# Shaping a nanobody against a bacterial Fido domain-containing protein

The starting design is a nanobody that lies across a mostly helical face of its target, a bacterial Fido domain-containing protein.

Target sequence: MADKLFYLTVQDVLWINRQIVRRDTTFQFAKLEEATFYQYAYGDSHELLAQASRFLKGFLKMAPLGEGNEATAFVATMAFLSINGHTTTLRGEEAADWFRNLQDPRPALESVARPHPHGELHEVKPNVREHIANVLVRYAPAVEKLALATA

Starting nanobody: EVQLVESGGGLVQPGGSLRLSCAASGVTSGTIYVGWFRQAPGKGREFVATHELDGSDARTNYADSVKGRFTISRDNAGNSVYLQMNSLRAEDTAVYYCLFVILLSPIESDFRLYWGQGTQVTVSS

In silico complex, binder last:
Amino acid sequence: MADKLFYLTVQDVLWINRQIVRRDTTFQFAKLEEATFYQYAYGDSHELLAQASRFLKGFLKMAPLGEGNEATAFVATMAFLSINGHTTTLRGEEAADWFRNLQDPRPALESVARPHPHGELHEVKPNVREHIANVLVRYAPAVEKLALATA
Amino acid sequence: EVQLVESGGGLVQPGGSLRLSCAASGVTSGTIYVGWFRQAPGKGREFVATHELDGSDARTNYADSVKGRFTISRDNAGNSVYLQMNSLRAEDTAVYYCLFVILLSPIESDFRLYWGQGTQVTVSS
Repeated sequence: MADKLFYLTVQDVLWINRQIVRRDTTFQFAKLEEATFYQYAYGDSHELLAQASRFLKGFLKMAPLGEGNEATAFVATMAFLSINGHTTTLRGEEAADWFRNLQDPRPALESVARPHPHGELHEVKPNVREHIANVLVRYAPAVEKLALATA
Repeated sequence: EVQLVESGGGLVQPGGSLRLSCAASGVTSGTIYVGWFRQAPGKGREFVATHELDGSDARTNYADSVKGRFTISRDNAGNSVYLQMNSLRAEDTAVYYCLFVILLSPIESDFRLYWGQGTQVTVSS
């Protein structure tokens, strides 16, 4: 039975970035749209963690936003997992170090991602903005560290 | 202007209890999450507990290391959040920070995270 995945929109990614940098940032729409589409199945990337890995790698390589690409990529990846019923074992500021020290996103995501323990969320459809808010709260120290430029 | 002040920290023996309080001022409405984080010496801030306030059935979440020992609670009338800490251990020694998440615009669903200054908890024999 094929599982249906839910995806972030370009507007969700922009909203994430605004919550992190708290101002308008420059971007080219076509570039941001392409970076966001790395979520979708393509080639050998046709299940959640493969798709999340492709998104993370592609988004960071493209760096489509004027600022906050690293923190935005982190939050968007965690939100993509969250709207599809997955959380991580990462708890705090160490998630920023984990993220910055990634060599290969696929094994890194596999090492920390877990199905949500109970799945007591009785949503007929996921409330994407609620999931993003939960991610921003859960990983707040890591997000704050990632939002500081690598100096 | 939102301001958060933690209190209730101090020195306590292993097995003891403390109750942390966080008083929020400048908040009229719009709080959707409250929580506690901590920072142990030489480590980064880590999640301790959160209390969701948006929804029909408020949810609480705890770090595995504190489940069964710590309880988060809130006083709606006072704009305060609490952390009851029982059966304290040396590894609970940290600066504890409260967190309020406040919805700024329900139409755009914009929100802002506000942190307290922190209160020191030291568990020592």

Residues are numbered sequentially along each chain, not by an antibody scheme. In the binder's CDR3 loop, Phe111 rests against target Trp15, Ala133 and Leu136, while Asp110 pairs with target Arg18. Tyr33 of CDR1 meets target Asn134 and Val137, and framework residues Phe37, Arg45 and Trp115 gather around target Pro141 and Glu144.

All structures and binding changes here are computed predictions, with nothing measured at the bench. Each trial mutates the working design, meaning the best one so far.

## 1. p.Leu113Tyr

What does p.Leu113Tyr do in CDR3? Predicted binding becomes far weaker. Leu113 only grazes target Arg22, Leu136 and Ala140, yet with tyrosine the binder cannot be placed reliably. The site may lack room for a rigid ring with a polar tip, and leucine stays.

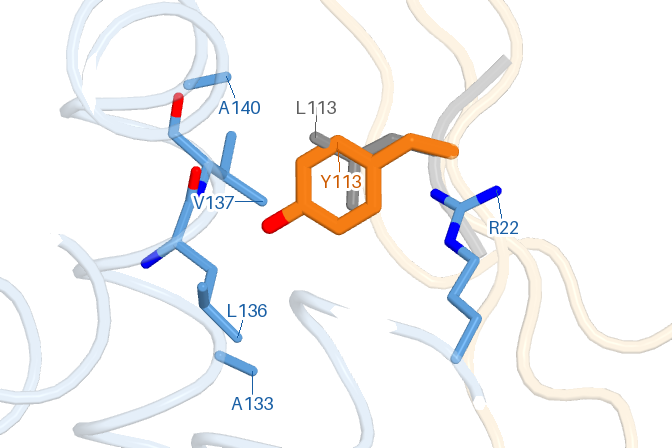
The p.Leu113Tyr variant is laid onto the earlier pose, with the old side chain gray, the new one orange, and target residues including Arg22, Leu136 and Ala140 blue. In every panel, a dashed line is a polar contact in that particular model; the text goes by what most predictions agree on, which may be fewer bonds.

## 2. p.Glu108Asn and p.Phe111Trp

How does CDR3 take p.Glu108Asn with p.Phe111Trp? Predicted binding is about the same, and neither is kept. Tryptophan preserves phenylalanine's contacts with target Trp15, Ala133 and Leu136, while position 108 loses its backbone hydrogen bond to Trp15. Binder Asp110 lets go of target Arg18 and Gln19, but binder Ser109 gains a backbone bond to Gln19, perhaps compensating.

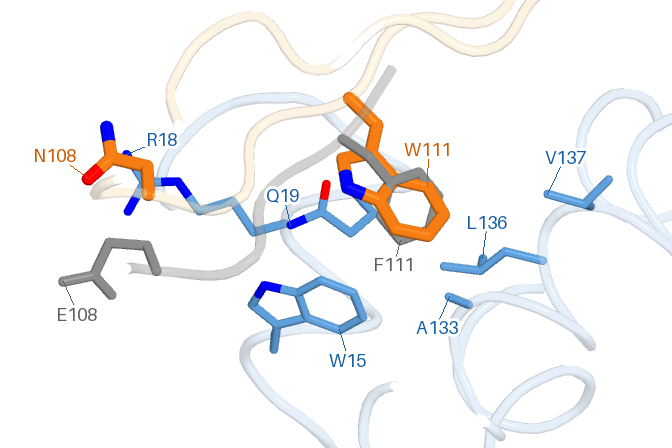
Mutations p.Glu108Asn and p.Phe111Trp appear with target Trp15, Arg18, Gln19 and Leu136.

## 3. p.Arg112Tyr

What follows from p.Arg112Tyr, which removes a positive charge from CDR3? Modelled binding is much weaker, with no dependable placement, so arginine remains. Arg112 lies against target Arg22 despite their like charges. Arginines can stack their flat ends, and that contact may be worth more than the repulsion costs.

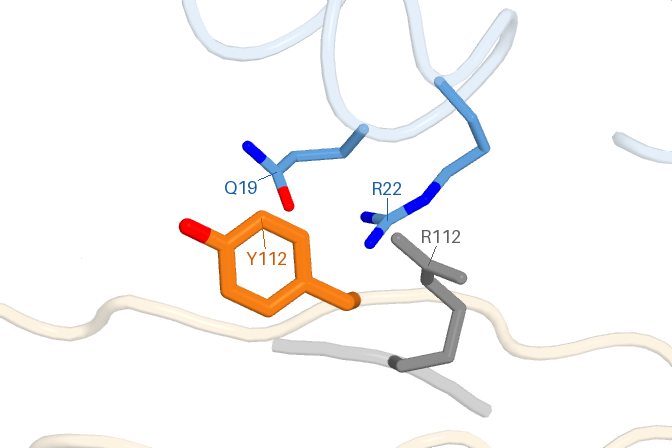
Target Gln19 and Arg22 are drawn beside p.Arg112Tyr.

## 4. p.Asp57Ser

Does p.Asp57Ser in CDR2 make a difference? Predicted binding is stronger, and Ser57 enters the working design. Neither residue holds a lasting contact with the target, so the contacts do not explain the gain.

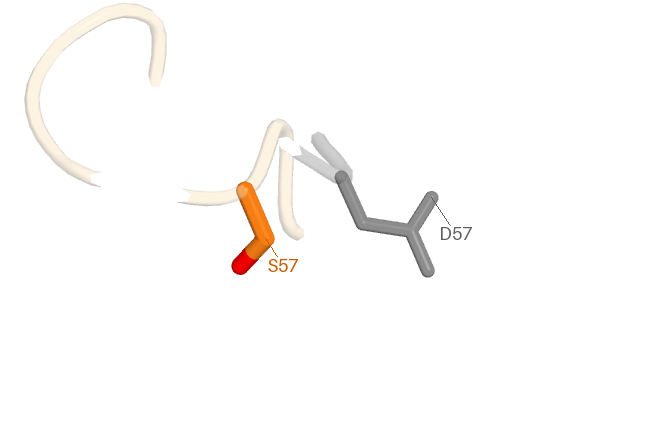
The p.Asp57Ser site has no target residue near enough to draw.

## 5. p.Phe111Tyr

What happens when p.Phe111Tyr adds a hydroxyl to this CDR3 ring? Expected binding is far weaker, and the mutation is dropped. Phe111 nestles against target Trp15, Ala133 and Leu136, whereas the tyrosine variant finds no convincing position. Since the larger tryptophan is tolerated in trial 2, a hydroxyl in nonpolar surroundings is a likelier cause than bulk alone.

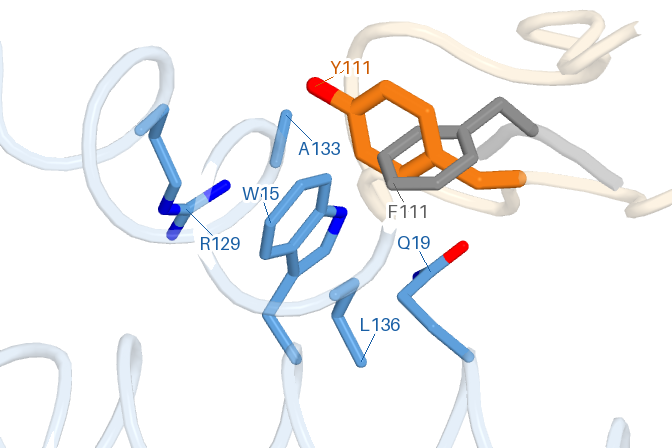
Laid onto the earlier pose, p.Phe111Tyr appears with target Trp15, Ala133 and Leu136.

## 6. p.Asp110Phe

How does p.Asp110Phe, a swap of charge for a ring in CDR3, fare? Computed binding holds about level, and aspartate stays. Asp110 forms a salt bridge with target Arg18 and a hydrogen bond with Gln19, while phenylalanine leans on target Arg18 and Arg22. That packing may help offset the lost polar contacts, which also include salt bridges from binder Arg45 and Glu108.

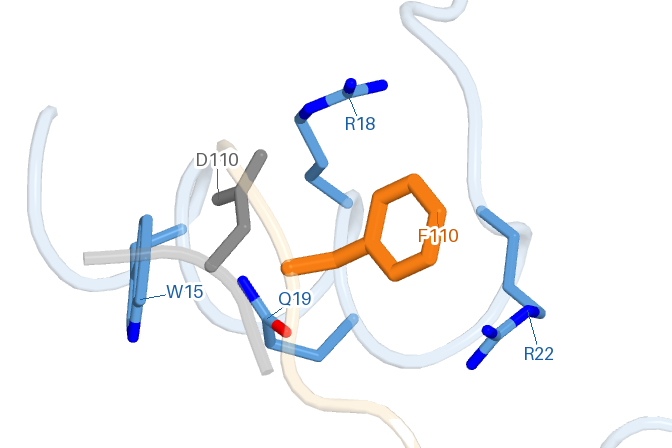
Target Trp15, Arg18, Gln19 and Arg22 accompany p.Asp110Phe.

## 7. p.Glu52Val

What comes of p.Glu52Val in CDR2? Predicted binding hardly changes, so the working design keeps glutamate. Glu52 sits near the like charge of target Glu130, and valine removes that pairing but only brushes target Asn134. The repulsion seems to cost little.

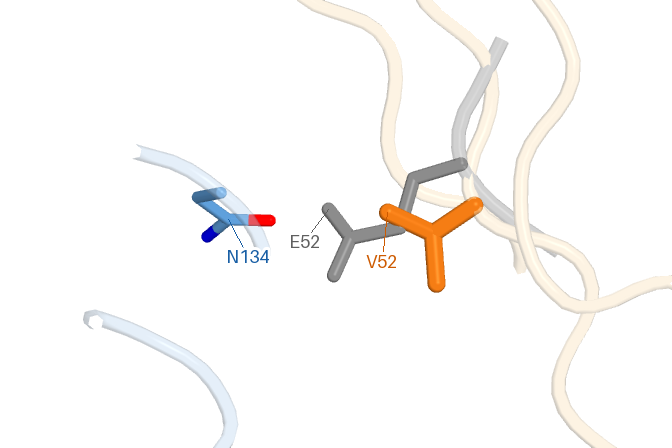
Mutation p.Glu52Val is shown beside target Asn134.

## 8. p.Tyr33Leu and p.Glu52Tyr

What if p.Tyr33Leu in CDR1 accompanies p.Glu52Tyr in CDR2? The pair makes predicted binding far weaker and is discarded. Tyr33 hydrogen-bonds to target Asn134 and rests on Val137, but the variant has no trustworthy placement. Leucine cannot make tyrosine's side-chain hydrogen bonds, and a ring replacing Glu52 near target Glu130 might crowd the interface. Either could be responsible.

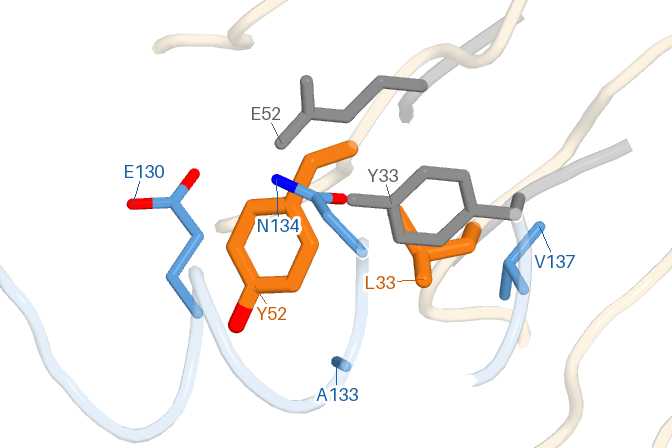
Mutations p.Tyr33Leu and p.Glu52Tyr appear with target Glu130, Asn134 and Val137.

## 9. p.Ile32Tyr and p.Asp54Tyr

How do p.Ile32Tyr in CDR1 and p.Asp54Tyr in CDR2 act together? Predicted binding is far stronger, and both join the working design. Asp54 has no lasting partner, whereas Tyr54 lies against target Leu121, His131 and Asn134. Position 32 makes no steady contact either way.

Elsewhere, binder Phe47, Thr50 and Glu52 gain contacts with target Arg138, Val137 and Asn134, respectively, although binder Tyr33 loses its hydrogen bond and Arg45 its salt bridge. The ring at 54 is the most visible explanation, but neither mutation is tested alone.

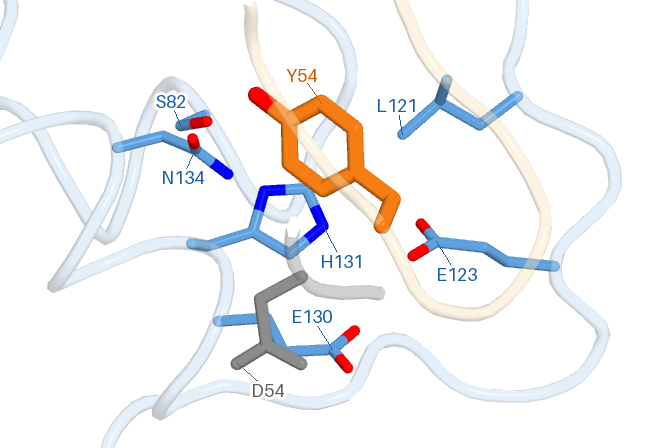
With the old binder laid onto the new pose, p.Asp54Tyr appears near target Leu121, His131 and Asn134.

## 10. p.Phe111Leu

What is the effect of removing a CDR3 ring with p.Phe111Leu? Modelled binding stays much the same, and phenylalanine is retained. Leucine still touches target Trp15, Gln19 and Ala133, losing Leu136 but adding a backbone hydrogen bond to Arg22. Hydrophobic character appears to matter more here than aromaticity.

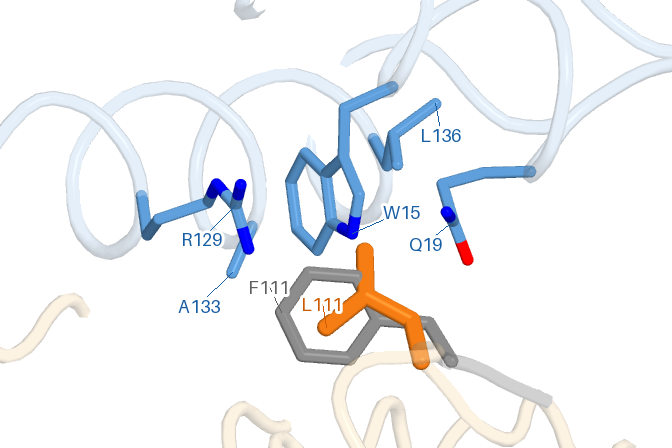
Target Trp15, Gln19, Ala133 and Leu136 are drawn around p.Phe111Leu.

## 11. p.Glu52Val and p.Asp110Leu

Where does replacing two acids, through p.Glu52Val and p.Asp110Leu, lead? It gives weaker predicted binding, so both acids remain. In CDR2, valine touches target Asn134 as glutamate does. In CDR3, leucine settles against target Arg18 and Gln19, which Asp110 now only skims. However, binder Tyr54 and Arg59 lose target Leu121, and binder Phe47 loses target Arg91, which may outweigh the added packing.

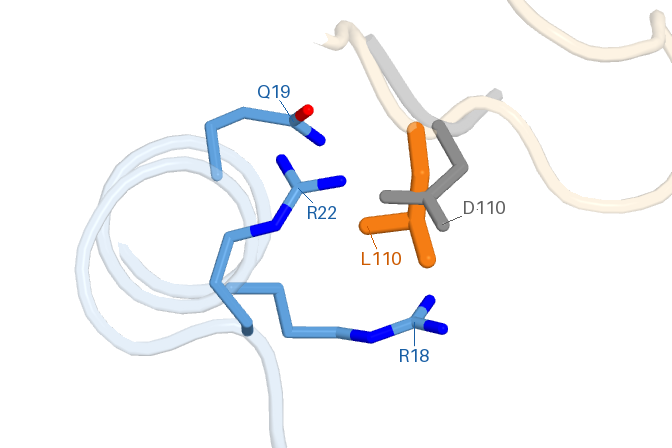
Mutation p.Asp110Leu is shown with target Arg18, Gln19 and Arg22.

## 12. p.Ser109Val and p.Phe111Leu

How does CDR3 respond to p.Ser109Val with p.Phe111Leu? Computed binding is far weaker, and neither is adopted. Val109 keeps serine's contact with target Trp15 but loses the backbone bond to Gln19, and Leu111 no longer reaches target Ala133 or Leu136. The binder shifts, taking its Phe47 off target Arg91 and Arg138. Because p.Phe111Leu alone is neutral, suspicion falls on valine, by itself or in combination.

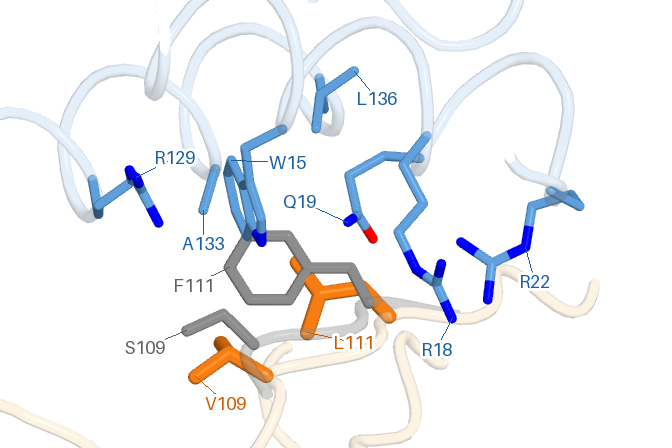
Mutations p.Ser109Val and p.Phe111Leu appear with target Trp15, Gln19, Ala133 and Leu136.

## 13. p.Leu113Met

What does the longer, flexible side chain of p.Leu113Met bring to CDR3? Predicted binding is weaker, so leucine stays. Methionine presses on target Leu136 and Ala140, which leucine only brushes, while binder Phe47 loses target Arg138. Closer contact here may come at the expense of fit elsewhere.

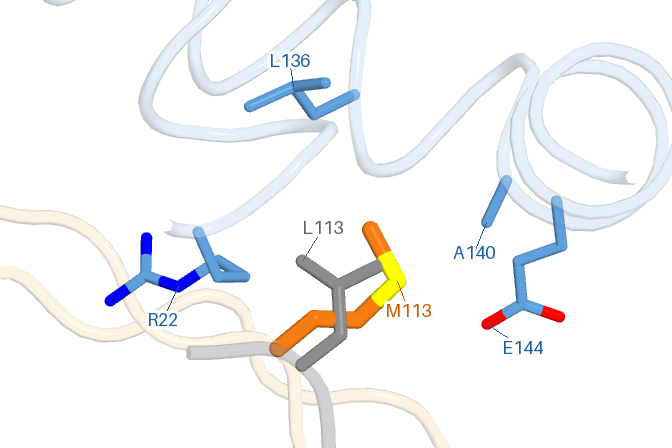
Target Leu136, Ala140 and Glu144 are drawn beside p.Leu113Met.

## 14. p.Val101Leu

What does one more carbon do in p.Val101Leu? Predicted binding is stronger, and Leu101 is carried forward. At this CDR3 position valine touches only target Val137, whereas leucine spans Ala133, Leu136 and Val137. Fuller coverage of this nonpolar helix face plausibly explains the gain. Binder Asp110 also acquires a salt bridge with target Arg22, while binder Thr50 and Phe111 give up target Val137 and Ala133, respectively.

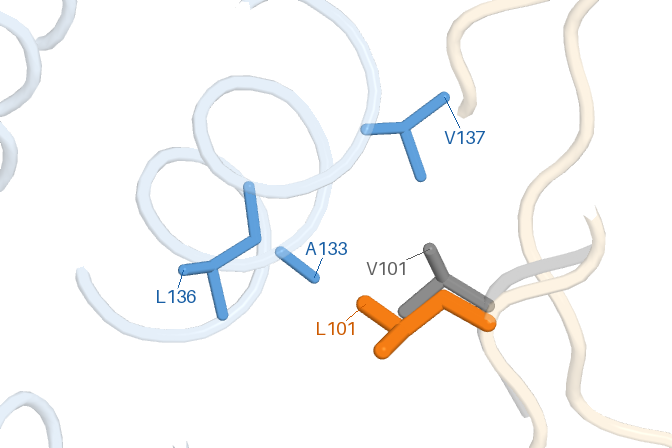
Mutation p.Val101Leu appears with target Ala133, Leu136 and Val137.

## 15. p.Glu52Val

How does p.Glu52Val behave in the present working design? Expected binding is weaker, and glutamate remains. Both residues touch target Asn134, but with valine, binder Tyr54 loses that same partner, Arg59 its hydrogen bond to target His116, and Phe47 its contact with target Arg91. The mutation is neutral in trial 7, so Glu52 may help support a CDR2 arrangement that has formed since.

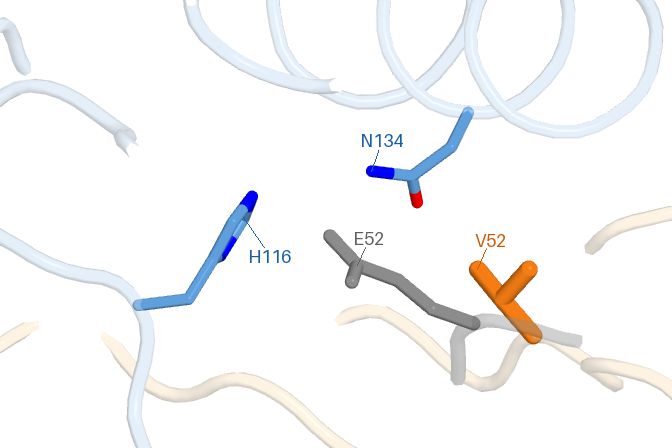
Target His116 and Asn134 accompany p.Glu52Val.

## 16. p.Leu113Lys

What happens when p.Leu113Lys adds a positive charge to CDR3? Modelled binding is far weaker, and lysine is rejected. Leu113 lightly touches target Leu136, Ala140 and Glu144, while the variant cannot be positioned with confidence. Although Glu144 offers an opposite charge, the nonpolar neighbours probably suit a long, charged side chain poorly.

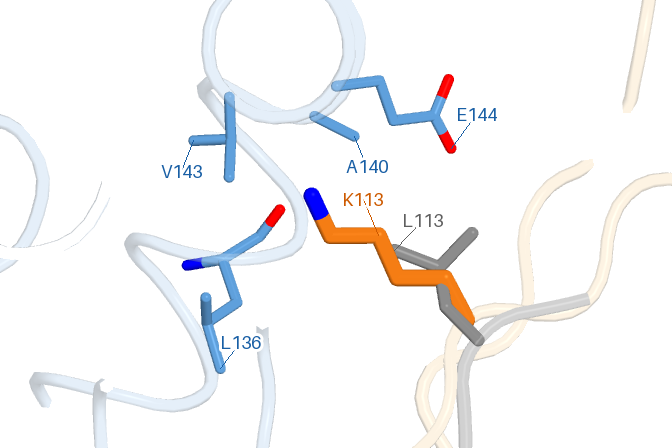
Laid onto the earlier pose, p.Leu113Lys appears with target Leu136, Ala140 and Glu144.

## 17. p.Leu113Tyr

How does p.Leu113Tyr fare in the updated CDR3? Predicted binding is again far weaker, and leucine stays. Its light contacts with target Leu136, Ala140 and Glu144 give way to an uncertain placement of the whole binder. The repeat suggests a local constraint that gains elsewhere do not relieve.

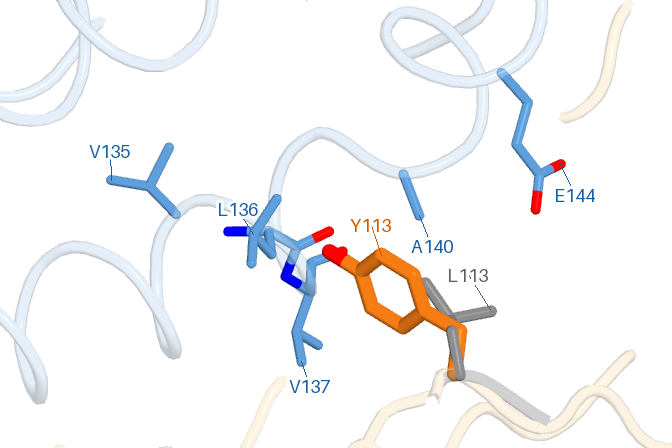
The p.Leu113Tyr variant is overlaid on the earlier pose near target Leu136, Val137, Ala140 and Glu144.

## 18. p.Phe111Met

What results from p.Phe111Met in CDR3? Computed binding is essentially unchanged, and phenylalanine is kept. Both side chains lie against target Trp15, with backbone hydrogen bonds to target Gln19 and Arg22. A flexible hydrophobic residue apparently does the same job as the ring.

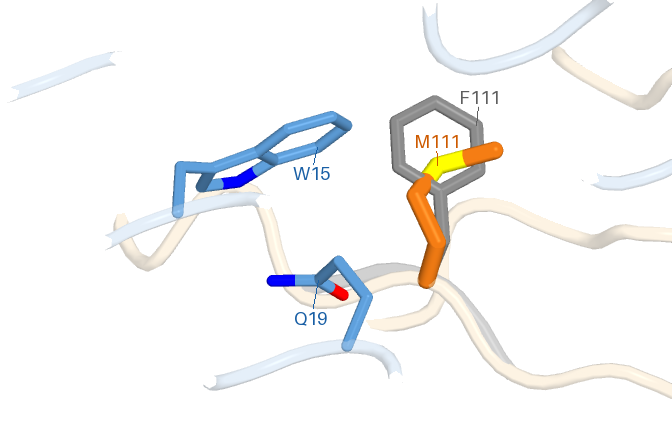
Mutation p.Phe111Met is shown with target Trp15 and Gln19.

## The final design

The best design is the one from trial 14, carrying p.Ile32Tyr, p.Asp54Tyr, p.Asp57Ser and p.Val101Leu. Its predicted binding is far stronger than the starting design's, and its interface is modelled with confidence.

Final nanobody: EVQLVESGGGLVQPGGSLRLSCAASGVTSGTYYVGWFRQAPGKGREFVATHELYGSSARTNYADSVKGRFTISRDNAGNSVYLQMNSLRAEDTAVYYCLFLILLSPIESDFRLYWGQGTQVTVSS

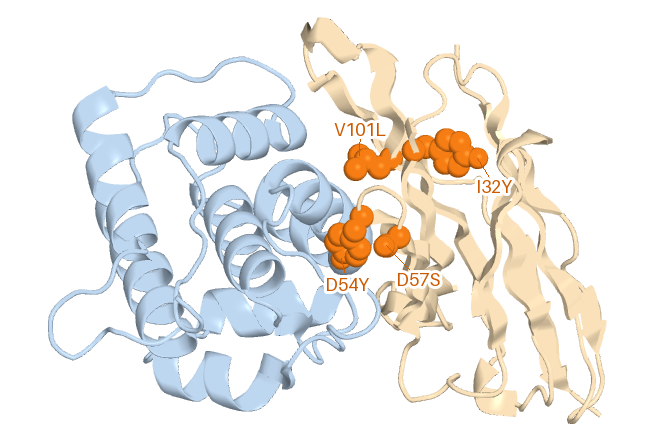
The final complex shows the target in pale blue and the binder in pale orange, with side chains that differ from the start as orange spheres.

## What this target wants from a binder

The predictions favor nonpolar coverage of target Ala133, Leu136 and Val137, with leucine preferred to valine at binder position 101. Around target Asn134 they favor binder Tyr33, Glu52 and Tyr54, though neither tyrosine is tested alone and Tyr54 arrives together with Tyr32. Serine is preferred to aspartate at 57, for reasons the contacts leave open.

Against target Trp15, binder position 111 calls for a hydrophobic side chain, with phenylalanine, leucine and methionine all serving, while its backbone bonds to target Gln19 and Arg22. The neighbouring Ser109, Arg112 and Leu113 are best retained. The framework carries part of the interface too: binder Phe37, Arg45 and Trp115 meet target Pro141, and Arg45 and Phe47 pair their backbones with target Glu93 and Arg91.

The predictions disfavor tyrosine at binder positions 111, 112 or 113, lysine or methionine at 113, valine at 109 alongside Leu111, and valine at 52 in the final setting. They also argue against judging a mutation by its own contacts alone, since added packing or a removed charge clash can coincide with a poorer fit across the rest of the interface.